Client: The target is a bacterial AsnC family transcriptional regulator: MQHQMDDIDHKIMKLLQHDARITISQISKEISMSQPSVKERMTKLEERGIISGYNAVFNLRELNRGTTTFILVKTEHCQELIDFCKAAKEVTDLFRISGEFNYLIKVQSSSVEEIAEFQDSLVKLGPSKSHICMKNILENRVLL

The starting minibinder is: GERARRIDELEGELKVQNQAGYSRLADFIAKDPGADPEEAARVHREAFAEADRLQVEIQRLKQ

Co-folded model of the target and the binder:
Amino acid sequence: MQHQMDDIDHKIMKLLQHDARITISQISKEISMSQPSVKERMTKLEERGIISGYNAVFNLRELNRGTTTFILVKTEHCQELIDFCKAAKEVTDLFRISGEFNYLIKVQSSSVEEIAEFQDSLVKLGPSKSHICMKNILENRVLL
Amino acid sequence: GERARRIDELEGELKVQNQAGYSRLADFIAKDPGADPEEAARVHREAFAEADRLQVEIQRLKQ
């Protein structure tokens, strides 16, 4: 059965996207709704899987991992690439994509120089091209 | 065989050129983090020009 979301549900979700530690009391004040009603709506969003989890967001520069690199790979050794990327802790994302290159890898490191060692591991898998993220302008925004 | 040894040689040189390319980019980014987009594109292209040529040759030998 499809969950019916209304304007109130969307307001709650937007508040949570901005600050997942927002309290039921604060939401109640923001949308002018009783705390029991807010809690009931949040519980239903969670039970239906619309809210699938809560995660902390980290400042990567403060963790000395402020360098992000995108690597395109064209490989015929797909499972080997997948296995390698799943094991490599510096890989935060791996996508199968369309076009000349069939994989896109997102890597986090402390410096651009550290990426050379990572890319050395890809050399036997096929051609690759790297792009250093020069500026993070907009990231992880969800269309609600 | 001879083709496999040639590929191994080129892959070794590719690793050297990739490291040189990353070192050049790191120096550029450190000196000019707000660089003009055309200058940044030129520096990136030059930094990996040799690596790109090697990748084409390796792919040609592998068919």

Consultant: All structures and binding outcomes here are predictions, with no measurements behind them.

Client: The first step changes binder Gln19, which only grazes target Ala116, to Arg. What happens?

Consultant: Predicted binding is much stronger, and this variant becomes the parent for the next step. From helix 1, Arg19 rests against Ala116 and forms a salt bridge with target Asp120. Its length and positive charge probably suit this acidic stretch of target helix.

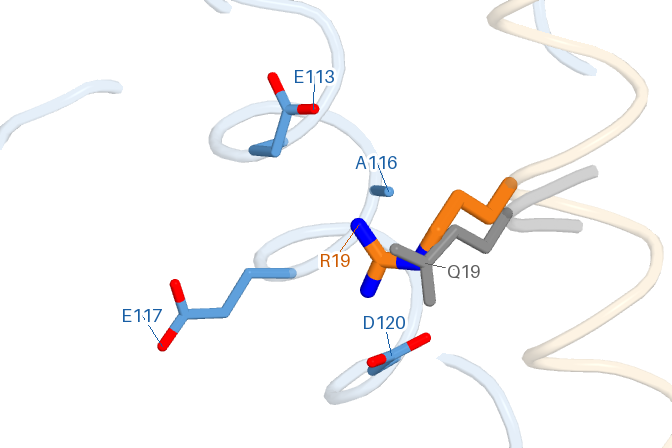
Gln19 to Arg, with the old side chain gray, the new one orange, and target Glu113, Ala116, Glu117 and Asp120 blue. In every panel, a dashed line is a polar contact in that particular model; the text goes by what most predictions agree on, which may be fewer bonds.

Client: What about Gln55 to Leu, in binder helix 2? The glutamine touches target Pro127 and hydrogen-bonds to the Ser128 backbone.

Consultant: It scores far below the parent and is dropped. No reliable bound arrangement emerges, so I can only infer that a polar amide suits this backbone edge better than a hydrocarbon.

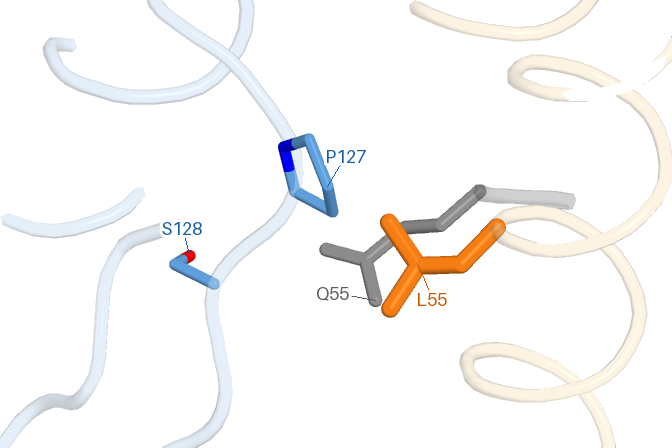
Gln55 to Leu, with target Pro127 and Ser128.

Client: And binder Tyr22 to Leu? This helix 1 tyrosine contacts target Ile115, Ala116 and Ile132, and hydrogen-bonds to Gln119 and Ser130.

Consultant: The mutation is predicted to be beneficial and is kept. Leu22 retains the nonpolar contacts, and binder Ala40 now meets target Met134. The tyrosine's hydrogen bonds go, as do those from binder His44 and Gln55 to the target backbone. A better fit in the hydrophobic patch may outweigh those losses.

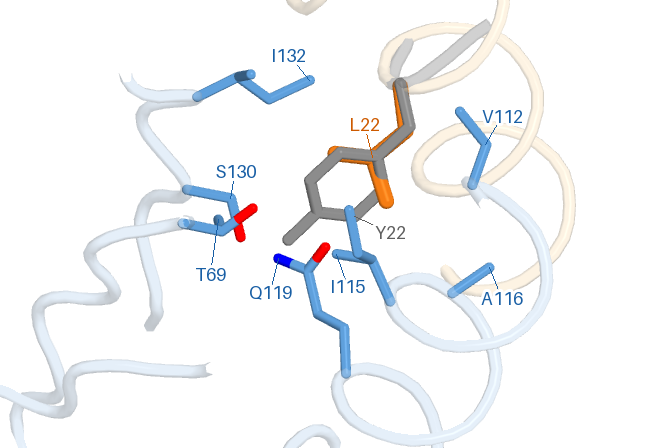
Tyr22 to Leu, with target residues including Ile115, Ala116 and Ile132.

Client: Next, the binder takes Asp8 to Tyr, Leu14 to Tyr, Arg19 to Met and Asp52 to Leu. In the parent, Asp8 pairs with target Lys124, Asp52 with Lys129, and Arg19 with both Glu113 and Asp120. Leu14 touches target Val123.

Consultant: By the model, this variant is far less likely to bind, so the parent stays. Tyr14 still touches Val123 and Met19 lies against target Val112, Glu113 and Ala116, but Tyr8 and Leu52 make no lasting contact. The lost salt bridges are a plausible cause, though no single mutation can be blamed.

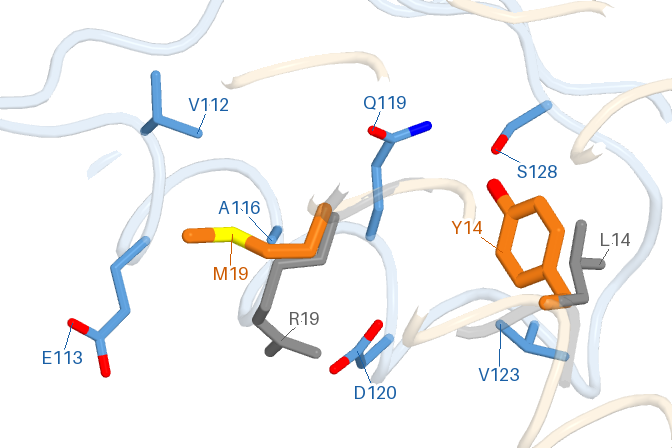
Arg19 to Met and Leu14 to Tyr, with target residues including Glu113, Ala116, Asp120 and Val123.

Client: How does binder Leu22 to Phe fare? The leucine sits against target Ile115, Ala116 and Ile132.

Consultant: Predicted binding is weaker, and leucine stays. Phe22 keeps Ile115 and Ala116 but trades Ile132 for target Gln119 and Ser130, while binder Ala40 leaves target Met134. This resembles the tyrosine arrangement, suggesting that a ring seats the binder less favorably.

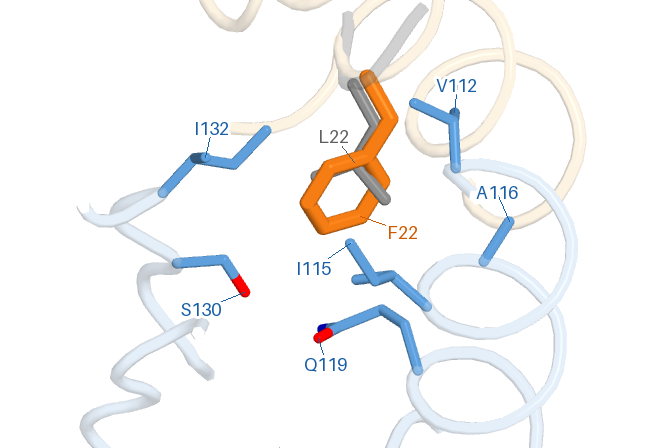
Leu22 to Phe, with target residues including Ile115, Gln119, Ser130 and Ile132.

Client: What of binder Ser23 to Gln? The serine just brushes target Val112.

Consultant: It is predicted to be neutral and is not adopted at this step. The longer Gln23 makes fuller contact with Val112, which apparently adds little.

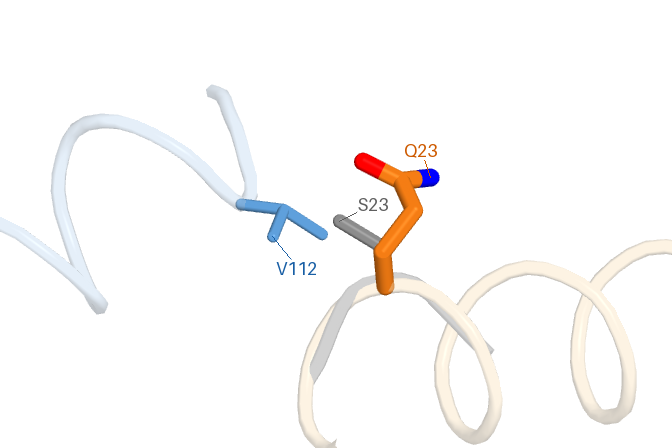
Ser23 to Gln, beside target Val112.

Client: Suppose the binder combines Lys15 to Phe, Arg19 to Tyr, Leu22 to Val and His44 to Asp. Lys15 lies along target Asp120 and Val123, Arg19 bridges to the acids, Leu22 occupies the hydrophobic patch, and His44 touches target His131.

Consultant: That is expected to reduce affinity sharply, and it is set aside. The model cannot place this binder with confidence. Removing positive charges that face target acids may contribute, but the effects cannot be separated.

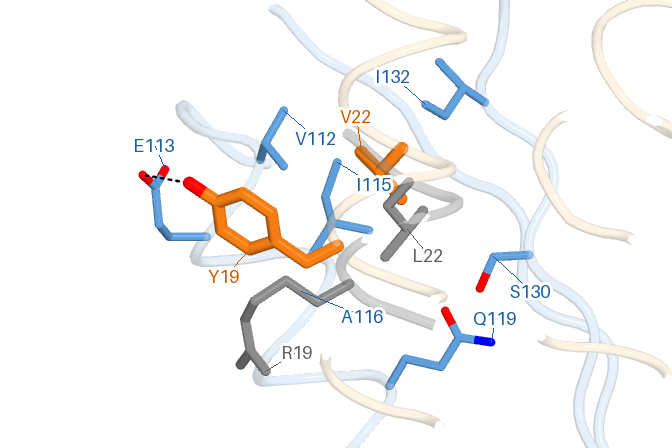
Leu22 to Val and Arg19 to Tyr, with target residues including Glu113, Ile115, Ala116 and Ile132.

Client: Another step has binder Asn18 to Val, Phe48 to Leu, Asp52 to Ile and Gln55 to Ile. On the target, the old residues respectively touch Gln119, skim Ser130, pair with Lys129 and rest on Pro127.

Consultant: Predicted binding is much weaker, so the parent is unchanged. There is no trustworthy complex to inspect. Isoleucine cannot form the Lys129 salt bridge, and losing the polar amides may add to the cost.

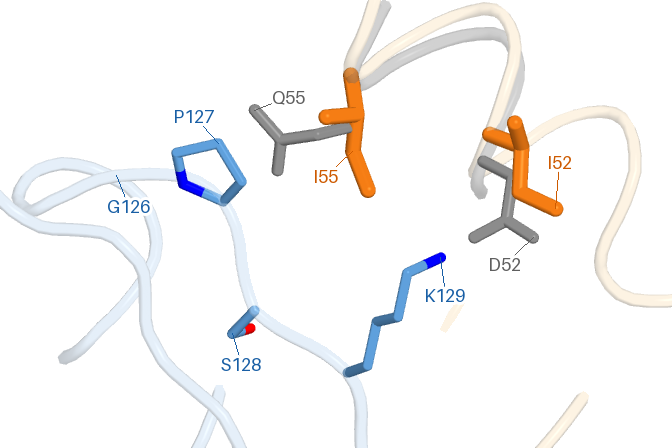
Gln55 to Ile and Asp52 to Ile, overlaid on the parent's pose, with target Gly126, Pro127, Ser128 and Lys129.

Client: What about binder Glu13 to Met, Ser23 to Gln, Leu25 to Met and Gly34 to Asp? Glu13 and Gly34 have no regular partner, Ser23 brushes target Val112, and Leu25 contacts target Ile132.

Consultant: This set scores above the parent, and all four mutations carry forward. Asp34, in the binder's loop, gains a salt bridge with target Lys135. Gln23 leans on Val112, Met25 hardly reaches Ile132, and Met13 makes no stable contact. Since Gln23 alone is neutral, the new charge pair is an appealing explanation, but it is not tested separately.

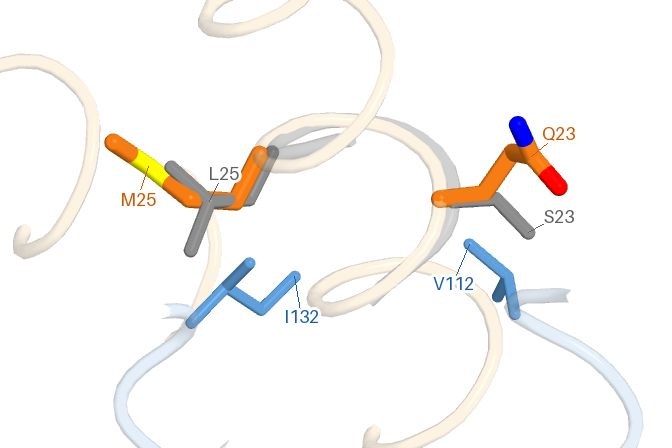
Leu25 to Met and Ser23 to Gln, with target Val112 and Ile132.

Client: And binder Leu22 to Gly, at the patch formed by target Ile115, Ala116 and Ile132?

Consultant: It is predicted to be strongly deleterious and is discarded. Gly22 makes only glancing contact with target Val112 and Ile132. Lacking a side chain, it probably leaves the patch unfilled and may also loosen the helix.

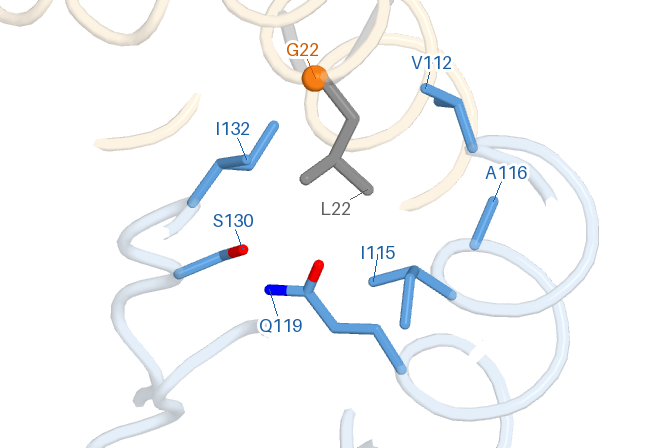
Leu22 to Gly, with target residues including Val112, Ile115, Ala116 and Ile132.

Client: Now take binder Asp8 to Glu, Met13 to Glu, Asp32 to Tyr and Gln55 to Asn. Asp8 pairs with target Lys124 and Met13 has no partner, while Asp32, in the loop, grazes target Met134 and Gln55 touches target Pro127.

Consultant: The variant scores about level with the parent, which stays. Neither glutamate holds a target contact, Tyr32 only grazes Met134, and Asn55 keeps Pro127. A shorter amide seems tolerable at 55, at least in this combination.

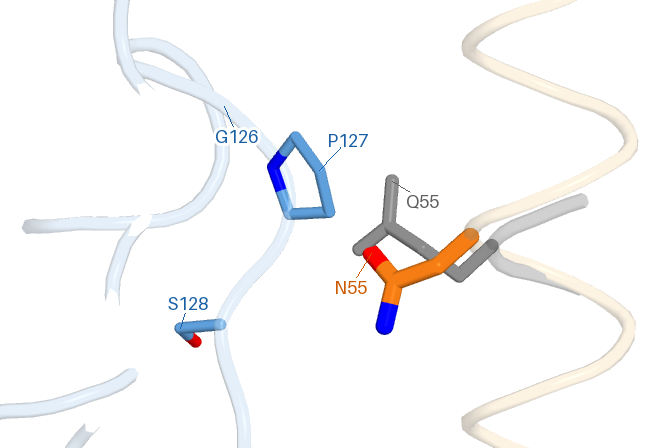
Gln55 to Asn, with target Gly126, Pro127 and Ser128.

Client: What does binder Asp8 to Glu do alone, given the aspartate's salt bridge with target Lys124?

Consultant: Predicted binding is essentially unchanged, and Asp8 remains. Glu8 loses the bridge, so that pair looks dispensable, perhaps because binder Glu11 also pairs with Lys124.

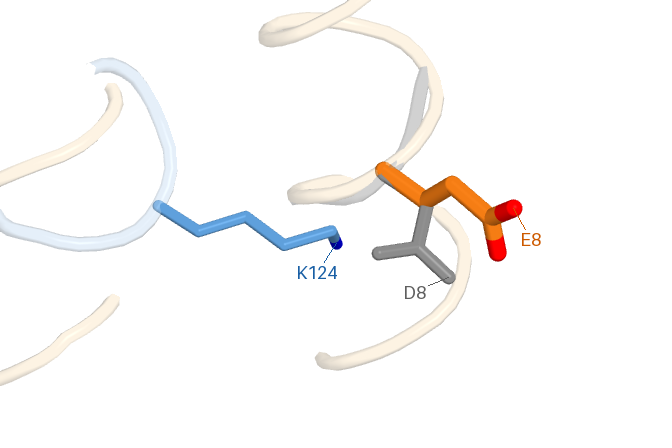
Asp8 to Glu, with target Lys124.

Client: And binder Ala20 to Ser? The alanine, in helix 1, has no consistent contact with the target.

Consultant: No real effect on affinity is expected, and alanine is retained. Ser20 does not engage the target either, which likely explains the result.

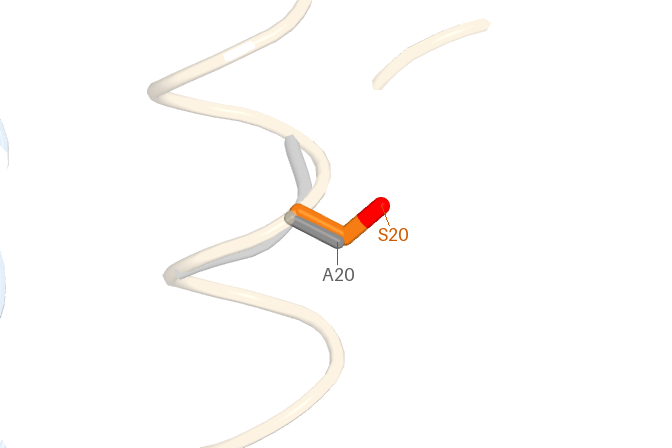
Ala20 to Ser, with no target residue near enough to draw.

Client: How about binder Asp8 to Pro, Glu11 to Asp, Asn18 to His and Arg19 to Lys? Both acids pair with target Lys124, Asn18 touches target Gln119, and Arg19 bridges target Glu113 and Asp120.

Consultant: By the model it is less likely to bind, and it is not kept. Asp11 preserves its bridge and His18 hydrogen-bonds to Gln119, but Pro8 loses Lys124, and Lys19 keeps Glu113 without Asp120. The missing Asp120 pair or a proline straining the helix could be responsible.

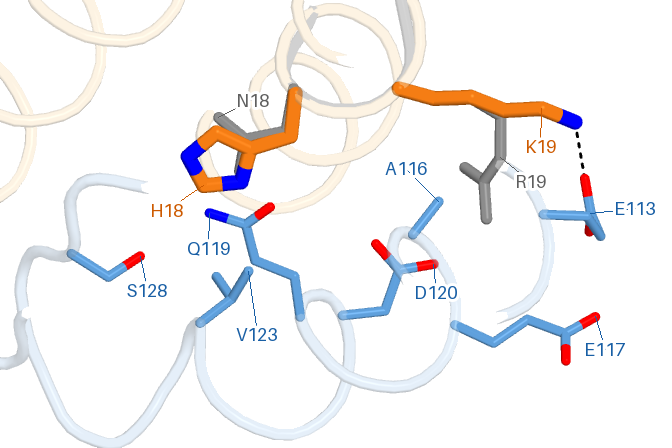
Arg19 to Lys and Asn18 to His, with target residues including Glu113, Gln119 and Asp120.

Client: What follows from binder Leu22 to Trp, again facing target Ile115, Ala116 and Ile132?

Consultant: It scores far below the parent, so leucine stays. Trp22 spreads over target Thr69, Val112, Ile115, Ser130 and Ile132 and hydrogen-bonds to Gln119, but leaves Ala116, while binder Gln23 loses Val112. The wider contacts do not explain so large a drop; the ring may be too bulky to seat well.

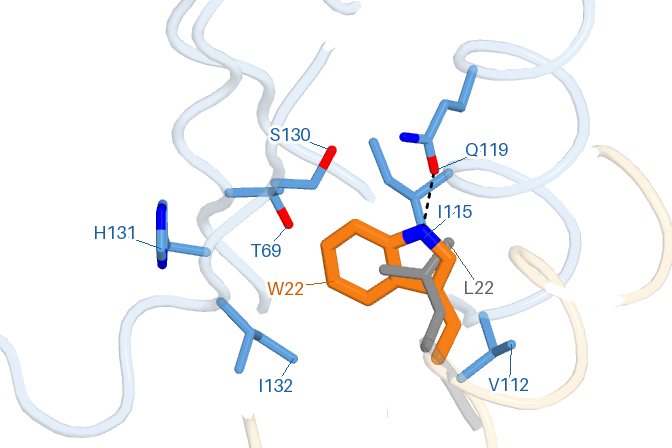
Leu22 to Trp, with target residues including Thr69, Ile115, Gln119 and Ile132.

Client: And binder Lys15 to Phe? The lysine runs alongside target Asp120 and Val123.

Consultant: This is expected to reduce affinity greatly and is rejected. Phe15 touches the same residues, so contacts alone give no answer. Lysine's charge may complement Asp120 even without a salt bridge, whereas a ring would shield that acid from water without compensation.

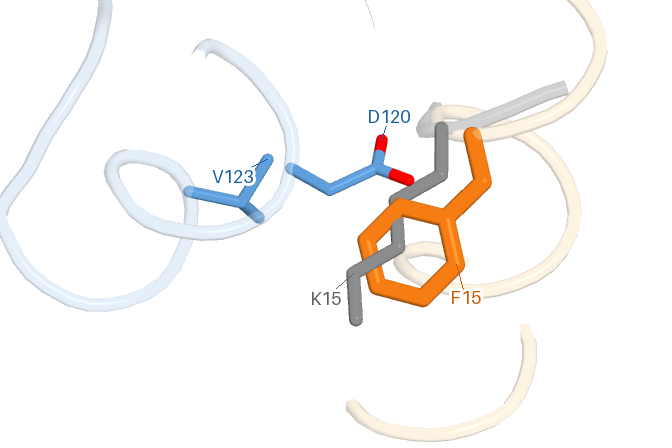
Lys15 to Phe, with target Asp120 and Val123.

Client: Which design ranks highest overall?

Consultant: The current parent, carrying Glu13 to Met, Gln19 to Arg, Tyr22 to Leu, Ser23 to Gln, Leu25 to Met and Gly34 to Asp. Its predicted binding is far stronger than the starting design's, and its interface is modelled with confidence.

Its sequence is: GERARRIDELEGMLKVQNRAGLQRMADFIAKDPDADPEEAARVHREAFAEADRLQVEIQRLKQ

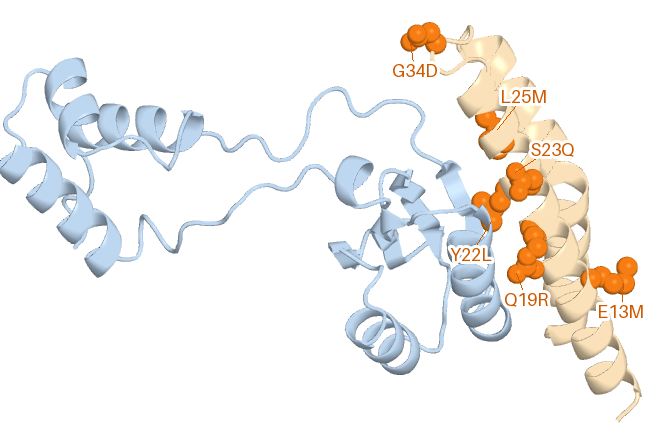
The final complex, with the target pale blue, the binder pale orange and side chains that differ from the start as orange spheres.

Client: So what does this target want from a binder?

Consultant: The predictions favor a well-fitted hydrophobic center flanked by complementary charges. On binder helix 1, that means Leu22 against target Ile115, Ala116 and Ile132, Arg19 reaching target Glu113 and Asp120, and Lys15 beside Asp120. On helix 2, they favor a polar amide at 55, next to target Pro127. Binder acids at 11, 34 and 52 pair with target Lys124, Lys135 and Lys129, respectively, though their individual worth is untested.

The predictions argue against aromatic rings or glycine at binder position 22, phenylalanine at 15, leucine at 55, and replacing several polar contacts with hydrophobic ones at once.